Point mutations in a nanobody against a Meloidogyne CUB domain-containing protein

Target, the CUB domain-containing protein: MEGEGKNPLYAECPGEPNILLTPDTPEMEEIRWFNASKFTCYWRIQAPADHYIGVNLTKMEGFKCEQSCYSFVEIKYGNMANSGPRFCCDLPTETLYTEVVGHEVIIITHGYKPGNYSVNLSYSITK

Starting binder, a nanobody (VHH): DVQLVESGGGLVQPGGSLRLSCAASGDISSAIFLGWYRQAPGKQRELVATISRGGSTIYADSVKGRFTISRDNAKNTVYLQMNSLRPEDTAVYYCNALYADDDLDLYFYWGQGTLVTVSS

Co-folded model of the target and the binder:
Amino acid sequence: MEGEGKNPLYAECPGEPNILLTPDTPEMEEIRWFNASKFTCYWRIQAPADHYIGVNLTKMEGFKCEQSCYSFVEIKYGNMANSGPRFCCDLPTETLYTEVVGHEVIIITHGYKPGNYSVNLSYSITK
Amino acid sequence: DVQLVESGGGLVQPGGSLRLSCAASGDISSAIFLGWYRQAPGKQRELVATISRGGSTIYADSVKGRFTISRDNAKNTVYLQMNSLRPEDTAVYYCNALYADDDLDLYFYWGQGTLVTVSS
Repeated sequence: MEGEGKNPLYAECPGEPNILLTPDTPEMEEIRWFNASKFTCYWRIQAPADHYIGVNLTKMEGFKCEQSCYSFVEIKYGNMANSGPRFCCDLPTETLYTEVVGHEVIIITHGYKPGNYSVNLSYSITK
Repeated sequence: DVQLVESGGGLVQPGGSLRLSCAASGDISSAIFLGWYRQAPGKQRELVATISRGGSTIYADSVKGRFTISRDNAKNTVYLQMNSLRPEDTAVYYCNALYADDDLDLYFYWGQGTLVTVSS
């Protein structure tokens, strides 16, 4: 039966991919869980045009160091055409902030090995 | 390389409706996010609505309940249905598409804009 095998590589990307913070809801925390062999997931964090966005990655599970970061969390908070920092071994030591008001953050999770992965994230906006 | 062309703007009275269209030269089914932004003269460009590849939508508070973003992947077109228009909705409206390449670099594409004027 073909249907059982077709989903091993597909992981439904968990959680809401569009996040808009507002002055009424200026902070948010979330945990995202993955059970997958191969995935690339994107979240877009937006704020009002006159606000900065702060992102804190407070926990990762399942993302292992090897010779290189082949599975990782990447946080794009600056130039989107270039890599943002990638995390697989160590968490960031501080909150990452957009450099200009009105800029967005894109978070990418990428994994290619079977496993259970999770990330804990917090978001905030400031003037 | 993707080109986006907006249409459907115009002059409308308060309380009226318009439907904006954004025709894409490339396949929008692979775009990670599609969106509409607007810019009034002398102001910063601001988010109006975003739709993800999976169909999840988000709206700026100022348009929530009045505007609806949608996509037709077969026609490579993104829509913005604007109802109950107000003078403060007057702006140039821009369509936006976000793509990723194999290296996970992100590319934003913007249209040229279509003017919406809401005036009695």

All structures and effects described here are model-based predictions, and none was tested in the laboratory. Residues are numbered sequentially along each chain, without an antibody numbering scheme.

The site spanned several strands of the target and their adjoining loops. The binder's CDR2 lay along target residues Glu16 to Leu20, while CDR1 and the framework met a strand carrying Tyr42, Arg44 and Gln46. CDR3 covered a largely hydrophobic target patch that included Phe72, Met80, Ile106 and Ile108. Each mutant was compared with the parent sequence, meaning the best design up to that point.

(1) S52K placed a lysine in CDR2, where Ser52 had rested against target Pro17. With this mutation introduced, predicted affinity fell sharply, and the parent sequence was retained. The lysine still touched Pro17, reached target Tyr10 and formed a hydrogen bond to the backbone of target Tyr42. These added contacts did not explain the loss, although a long, charged side chain may have been costly to fit in a serine's space.

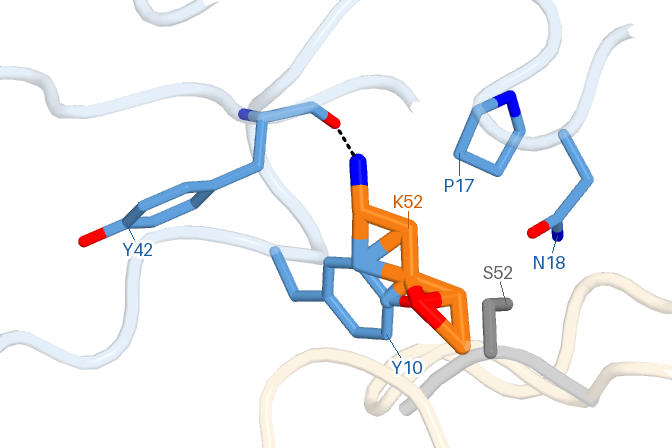
S52K near target Tyr10, Pro17, Asn18 and Tyr42, with the old side chain gray, the new one orange and target residues blue. Only one of the repeated predictions is pictured each time, with dashes for its possible hydrogen bonds; only those that persist from model to model count as bonds in the text.

(2) S52L exchanged the same serine, beside target Pro17, for leucine. In this mutant, the binder's modelled hold on the target was much weaker, so Ser52 stayed. No reliable bound arrangement emerged. Since leucine is uncharged, bulk seemed a likelier shared cause than charge.

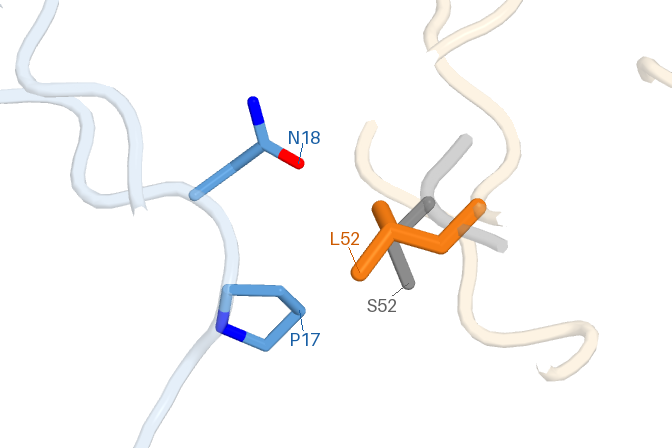
S52L beside target Pro17 and Asn18.

(3) F108N replaced a CDR3 phenylalanine that lay against target Met80. The prediction pointed to an affinity gain, and F108N entered the parent sequence. Asn108 only grazed target Glu104, and binder Thr50 lost its hydrogen bond to target Gln46. No new contact accounted for the gain, but a polar group may have suited the neighborhood of the glutamate better than a purely hydrophobic ring.

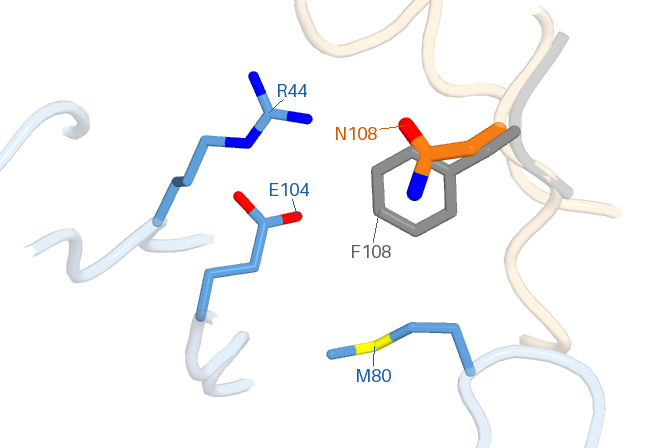
F108N with target Arg44, Met80 and Glu104.

(4) D105N removed the charge from a CDR3 aspartate in contact with target Ala81. Binding was predicted to be essentially unchanged, and the mutation was not adopted. Asparagine, which has nearly the same shape, kept that contact, while binder Ile58 lost touch with target Ile19. The negative charge apparently mattered little.

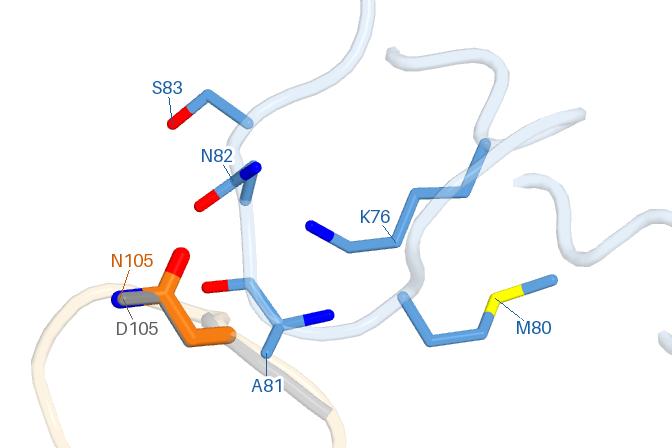
D105N beside target Lys76 and Met80 to Ser83.

(5) I58T altered a CDR2 isoleucine that lay across target Asn18, Ile19 and Leu20. Computed affinity was higher than that of the parent sequence, so I58T was carried forward with F108N. Thr58 stayed against Asn18 and formed a hydrogen bond to its backbone. Threonine is branched like isoleucine but carries a hydroxyl, which probably suited this accessible backbone. Elsewhere, binder Leu106 gained contact with target Tyr42, binder Leu98 left target Ile106, and binder Tyr37 and Ser56 lost hydrogen bonds to target Arg44 and Asn18, respectively.

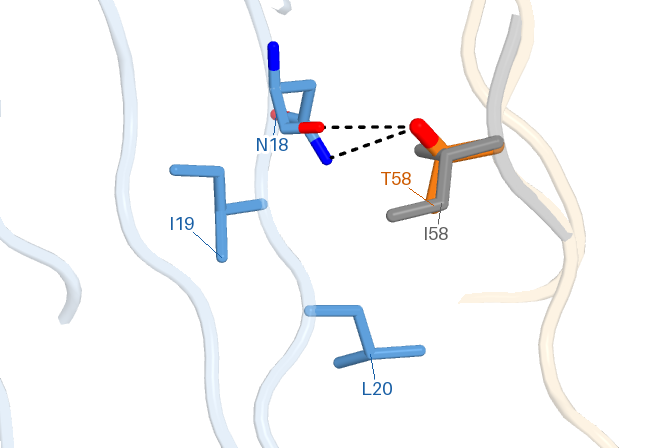
I58T alongside target Asn18, Ile19 and Leu20.

(6) S52T added a methyl group to the binder serine touching target Pro17. With threonine there, the binder was expected to fall far short of the parent sequence, which was kept. Thr52 still met Pro17, and binder Tyr37 regained its bond to target Arg44. However, binder Ser56 and Thr58 lost their hydrogen bonds to target Glu16 and Asn18, and binder Leu104 left target His110. Even this little extra bulk seemed to unsettle CDR2.

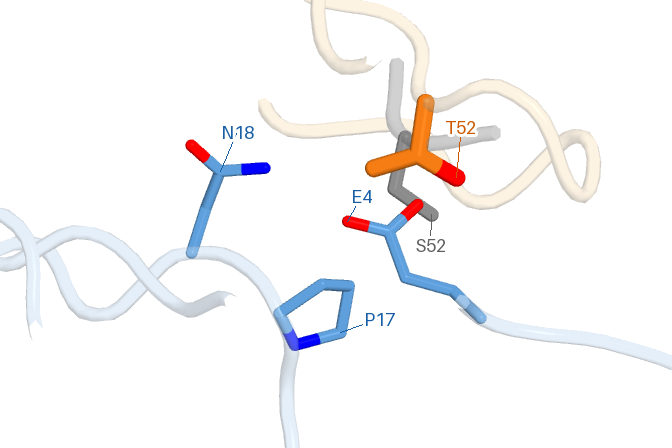
S52T with target Glu4, Pro17 and Asn18.

(7) T58S removed the methyl group from binder Thr58, which touched target Asn18 and bonded to its backbone. With serine introduced, predicted affinity fell, and Thr58 was retained. Ser58 merely brushed target Glu16 and Asn18, and binder Leu106 lost contact with target Tyr42. Position 58 appeared to need both a hydroxyl, which isoleucine lacked, and a branch to hold it in place, which serine lacked.

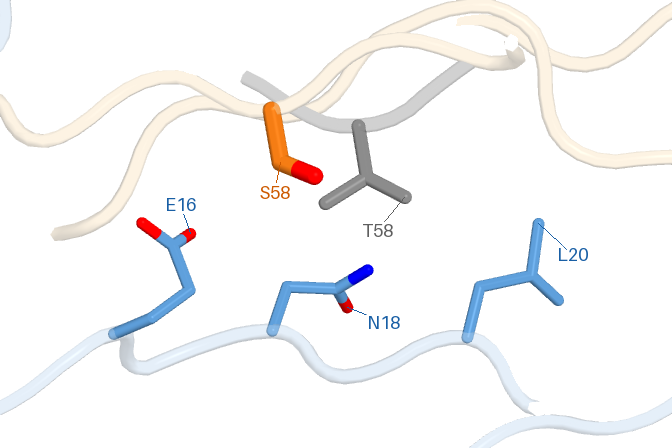
T58S near target Glu16, Asn18 and Leu20.

(8) L106K changed a CDR3 leucine that nestled among target Tyr42, Lys76, Met80 and Ile106, its backbone hydrogen-bonded to those of target Met80 and Ala81. The mutant's modelled grip was far weaker, and it was discarded. Its placement on the target was too uncertain to assign contacts. A positive charge was probably unwelcome in a mostly hydrophobic recess already bordered by a lysine.

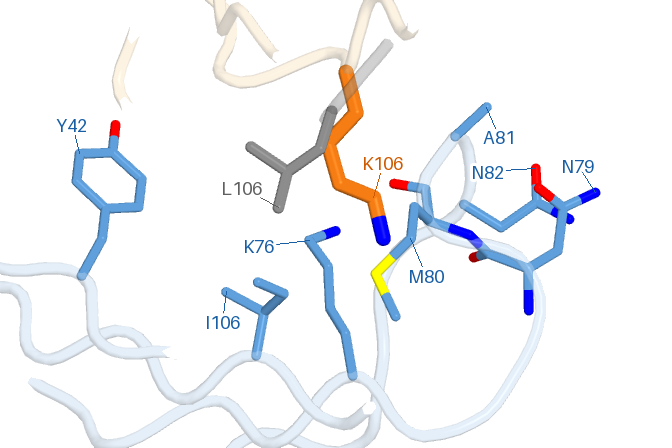
L106K laid onto the parent's pose, among target Tyr42, Lys76, Met80, Ala81 and Ile106.

(9) Y59L replaced a CDR2 tyrosine that made only glancing contact with target Leu20. The prediction indicated little effect on affinity, and the parent sequence stood. Leucine was just as marginal a neighbor of Leu20, suggesting that this side chain contributed little to the interface.

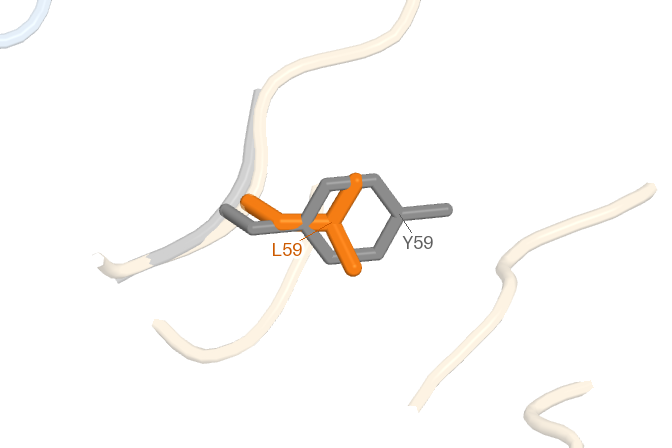
Y59L, with no target residue close enough to be drawn.

(10) S56L substituted leucine for a CDR2 serine that hydrogen-bonded to target Glu16 and touched target Pro17. Binding was predicted to weaken greatly, so Ser56 remained. Leu56 lay against target Tyr10 instead, and the binder shifted. Its Phe33 left target Asn18 and Arg44, while its Tyr37, Gln44 and Thr50 found new hydrogen bonds. The small hydroxyl side chain had probably helped to keep CDR2 in register.

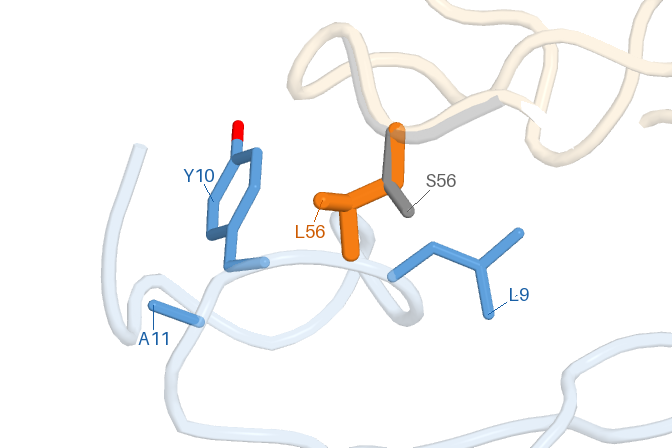
S56L near target Leu9, Tyr10 and Ala11, with the old binder laid onto the new pose.

(11) A100R introduced arginine in CDR3, where Ala100 sat against target Tyr42. Computed affinity was much lower than for the parent sequence, and alanine was kept. The complex could not be modelled with confidence. A space suited to a methyl group may have been unable to accept a long, charged side chain.

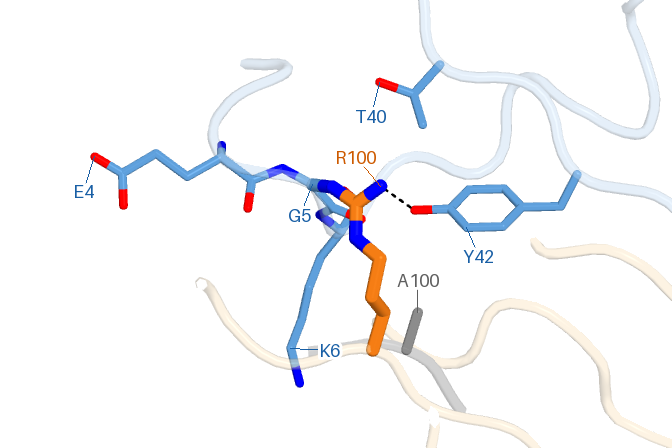
A100R with target Glu4, Gly5, Lys6, Thr40 and Tyr42.

(12) T50Q lengthened a CDR2 residue that, in the parent sequence, touched target Asn18 and hydrogen-bonded to target Arg44. With glutamine included, the binder was expected to underperform its parent, so Thr50 stayed. Gln50 bonded to both target residues, and binder Asn108 gained bonds to target Arg44 and Glu104. However, Asn18 lost its contact with binder Phe33 and its backbone bond to binder Thr58. The longer side chain may have displaced interactions worth more than those it added.

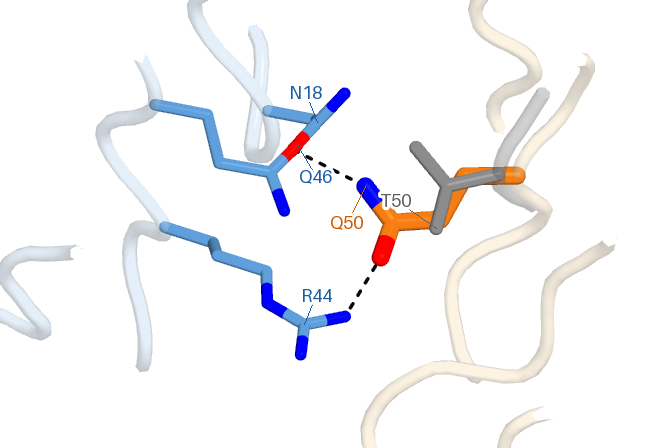
T50Q beside target Asn18, Arg44 and Gln46.

(13) I32S put serine in place of a CDR1 isoleucine that leaned on target Tyr42. With this change, predicted affinity dropped steeply, and Ile32 was retained. Ser32 still touched Tyr42 and added a hydrogen bond to it, but binder Thr50 lost its contacts with target Asn18 and Arg44, and binder Thr58 its bond to Asn18. Hydrophobic bulk against the tyrosine probably helped to seat the neighboring CDR2 as well.

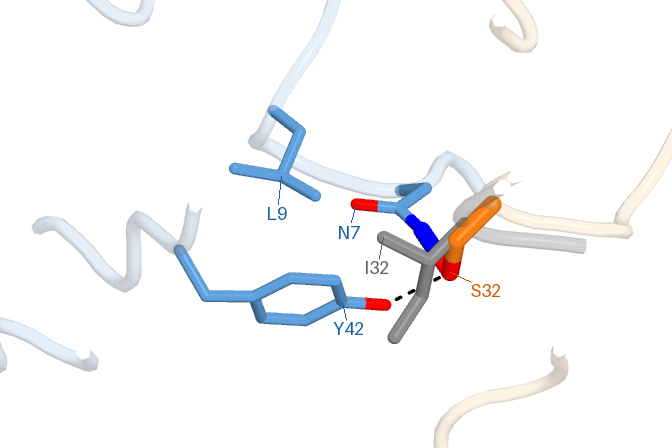
I32S near target Asn7, Leu9 and Tyr42.

(14) L106P replaced the binder leucine that touched target Tyr42, Lys76, Met80 and Ile106 and paired with the target backbone at Met80 and Ala81. The mutant's modelled hold was much weaker, and it was set aside. Pro106 met target Lys76, Ile106 and Ile108, but the backbone pairing vanished, plausibly because proline has no amide hydrogen to donate. The binder shifted, bringing its Asp105 near the like charge of target Glu74 and breaking the hydrogen bonds from its Thr50 and Thr58 to the target.

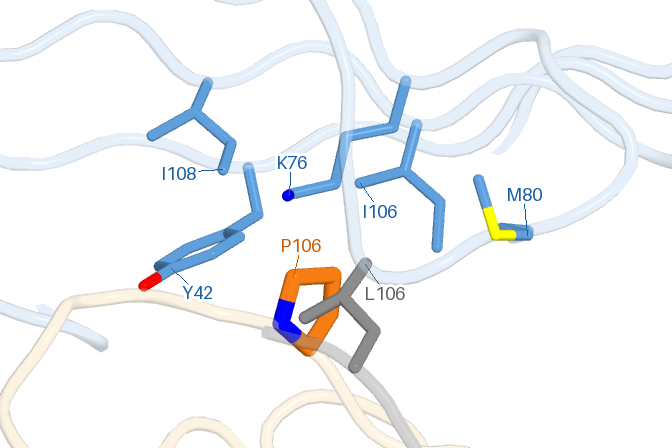
L106P among target Tyr42, Lys76, Met80, Ile106 and Ile108.

(15) L106R exchanged that same leucine, lodged among target Tyr42, Lys76, Met80 and Ile106, for arginine. The prediction signalled a large affinity loss, leaving the parent sequence unchanged. As with lysine, no dependable binding geometry was found. Together, the substitutions suggested that this position needed both a hydrophobic side chain and a backbone free to form hydrogen bonds.

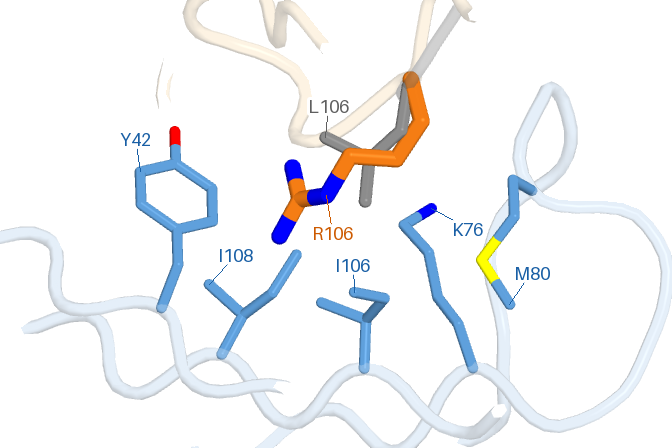
L106R laid onto the parent's pose, with target Tyr42, Lys76, Met80, Ile106 and Ile108.

(16) N108Y placed tyrosine where binder Asn108 had no persistent contact with the target. Binding was predicted to stay about the same, and Asn108 was kept. Tyr108 lay against target Met80 and Glu104 and hydrogen-bonded to the latter, while binder Tyr107 lost contact with target Ala81. Tyrosine, like asparagine and unlike phenylalanine, ends in a polar group, so polarity may have mattered more here than size.

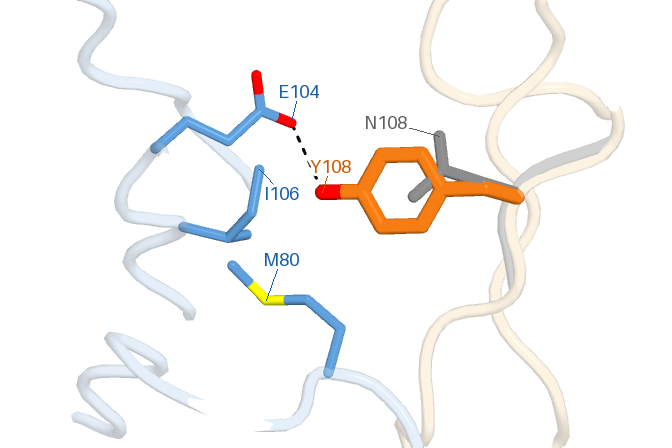
N108Y beside target Met80, Glu104 and Ile106.

The best design overall carried I58T and F108N. It was predicted to bind far better than the starting nanobody, and its interface was modelled with confidence.

Final binder: DVQLVESGGGLVQPGGSLRLSCAASGDISSAIFLGWYRQAPGKQRELVATISRGGSTTYADSVKGRFTISRDNAKNTVYLQMNSLRPEDTAVYYCNALYADDDLDLYNYWGQGTLVTVSS

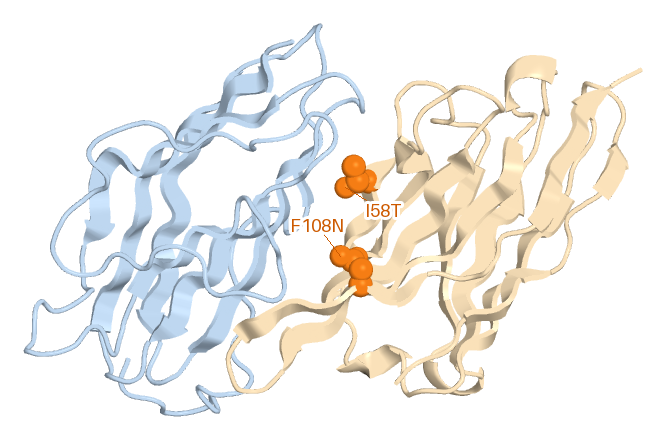
The final complex, with the target pale blue, the binder pale orange and the I58T and F108N side chains as orange spheres.

Along target Glu16 to Asn18, the predictions favored compact hydroxyl side chains in the binder: serine at 52 and 56, and threonine at 50 and 58. Against target Tyr42, they favored the hydrophobic binder Ile32 and the small Ala100. Binder Leu106 appeared central, combining hydrophobic contact with backbone pairing to target Met80 and Ala81. Binder Phe33, Tyr37 and Leu104 also contributed contacts but were never varied.

Binder position 108 did best with a polar group, while 59 and 105 tolerated the substitutions tried. The predictions argued against enlarging binder residues 50, 52, 56 or 100, shrinking 32 to serine, or placing a positive charge or proline at 106. Extra hydrogen bonds did not by themselves signal higher predicted affinity, particularly when they came at the cost of the bond from binder Thr58 to the target backbone.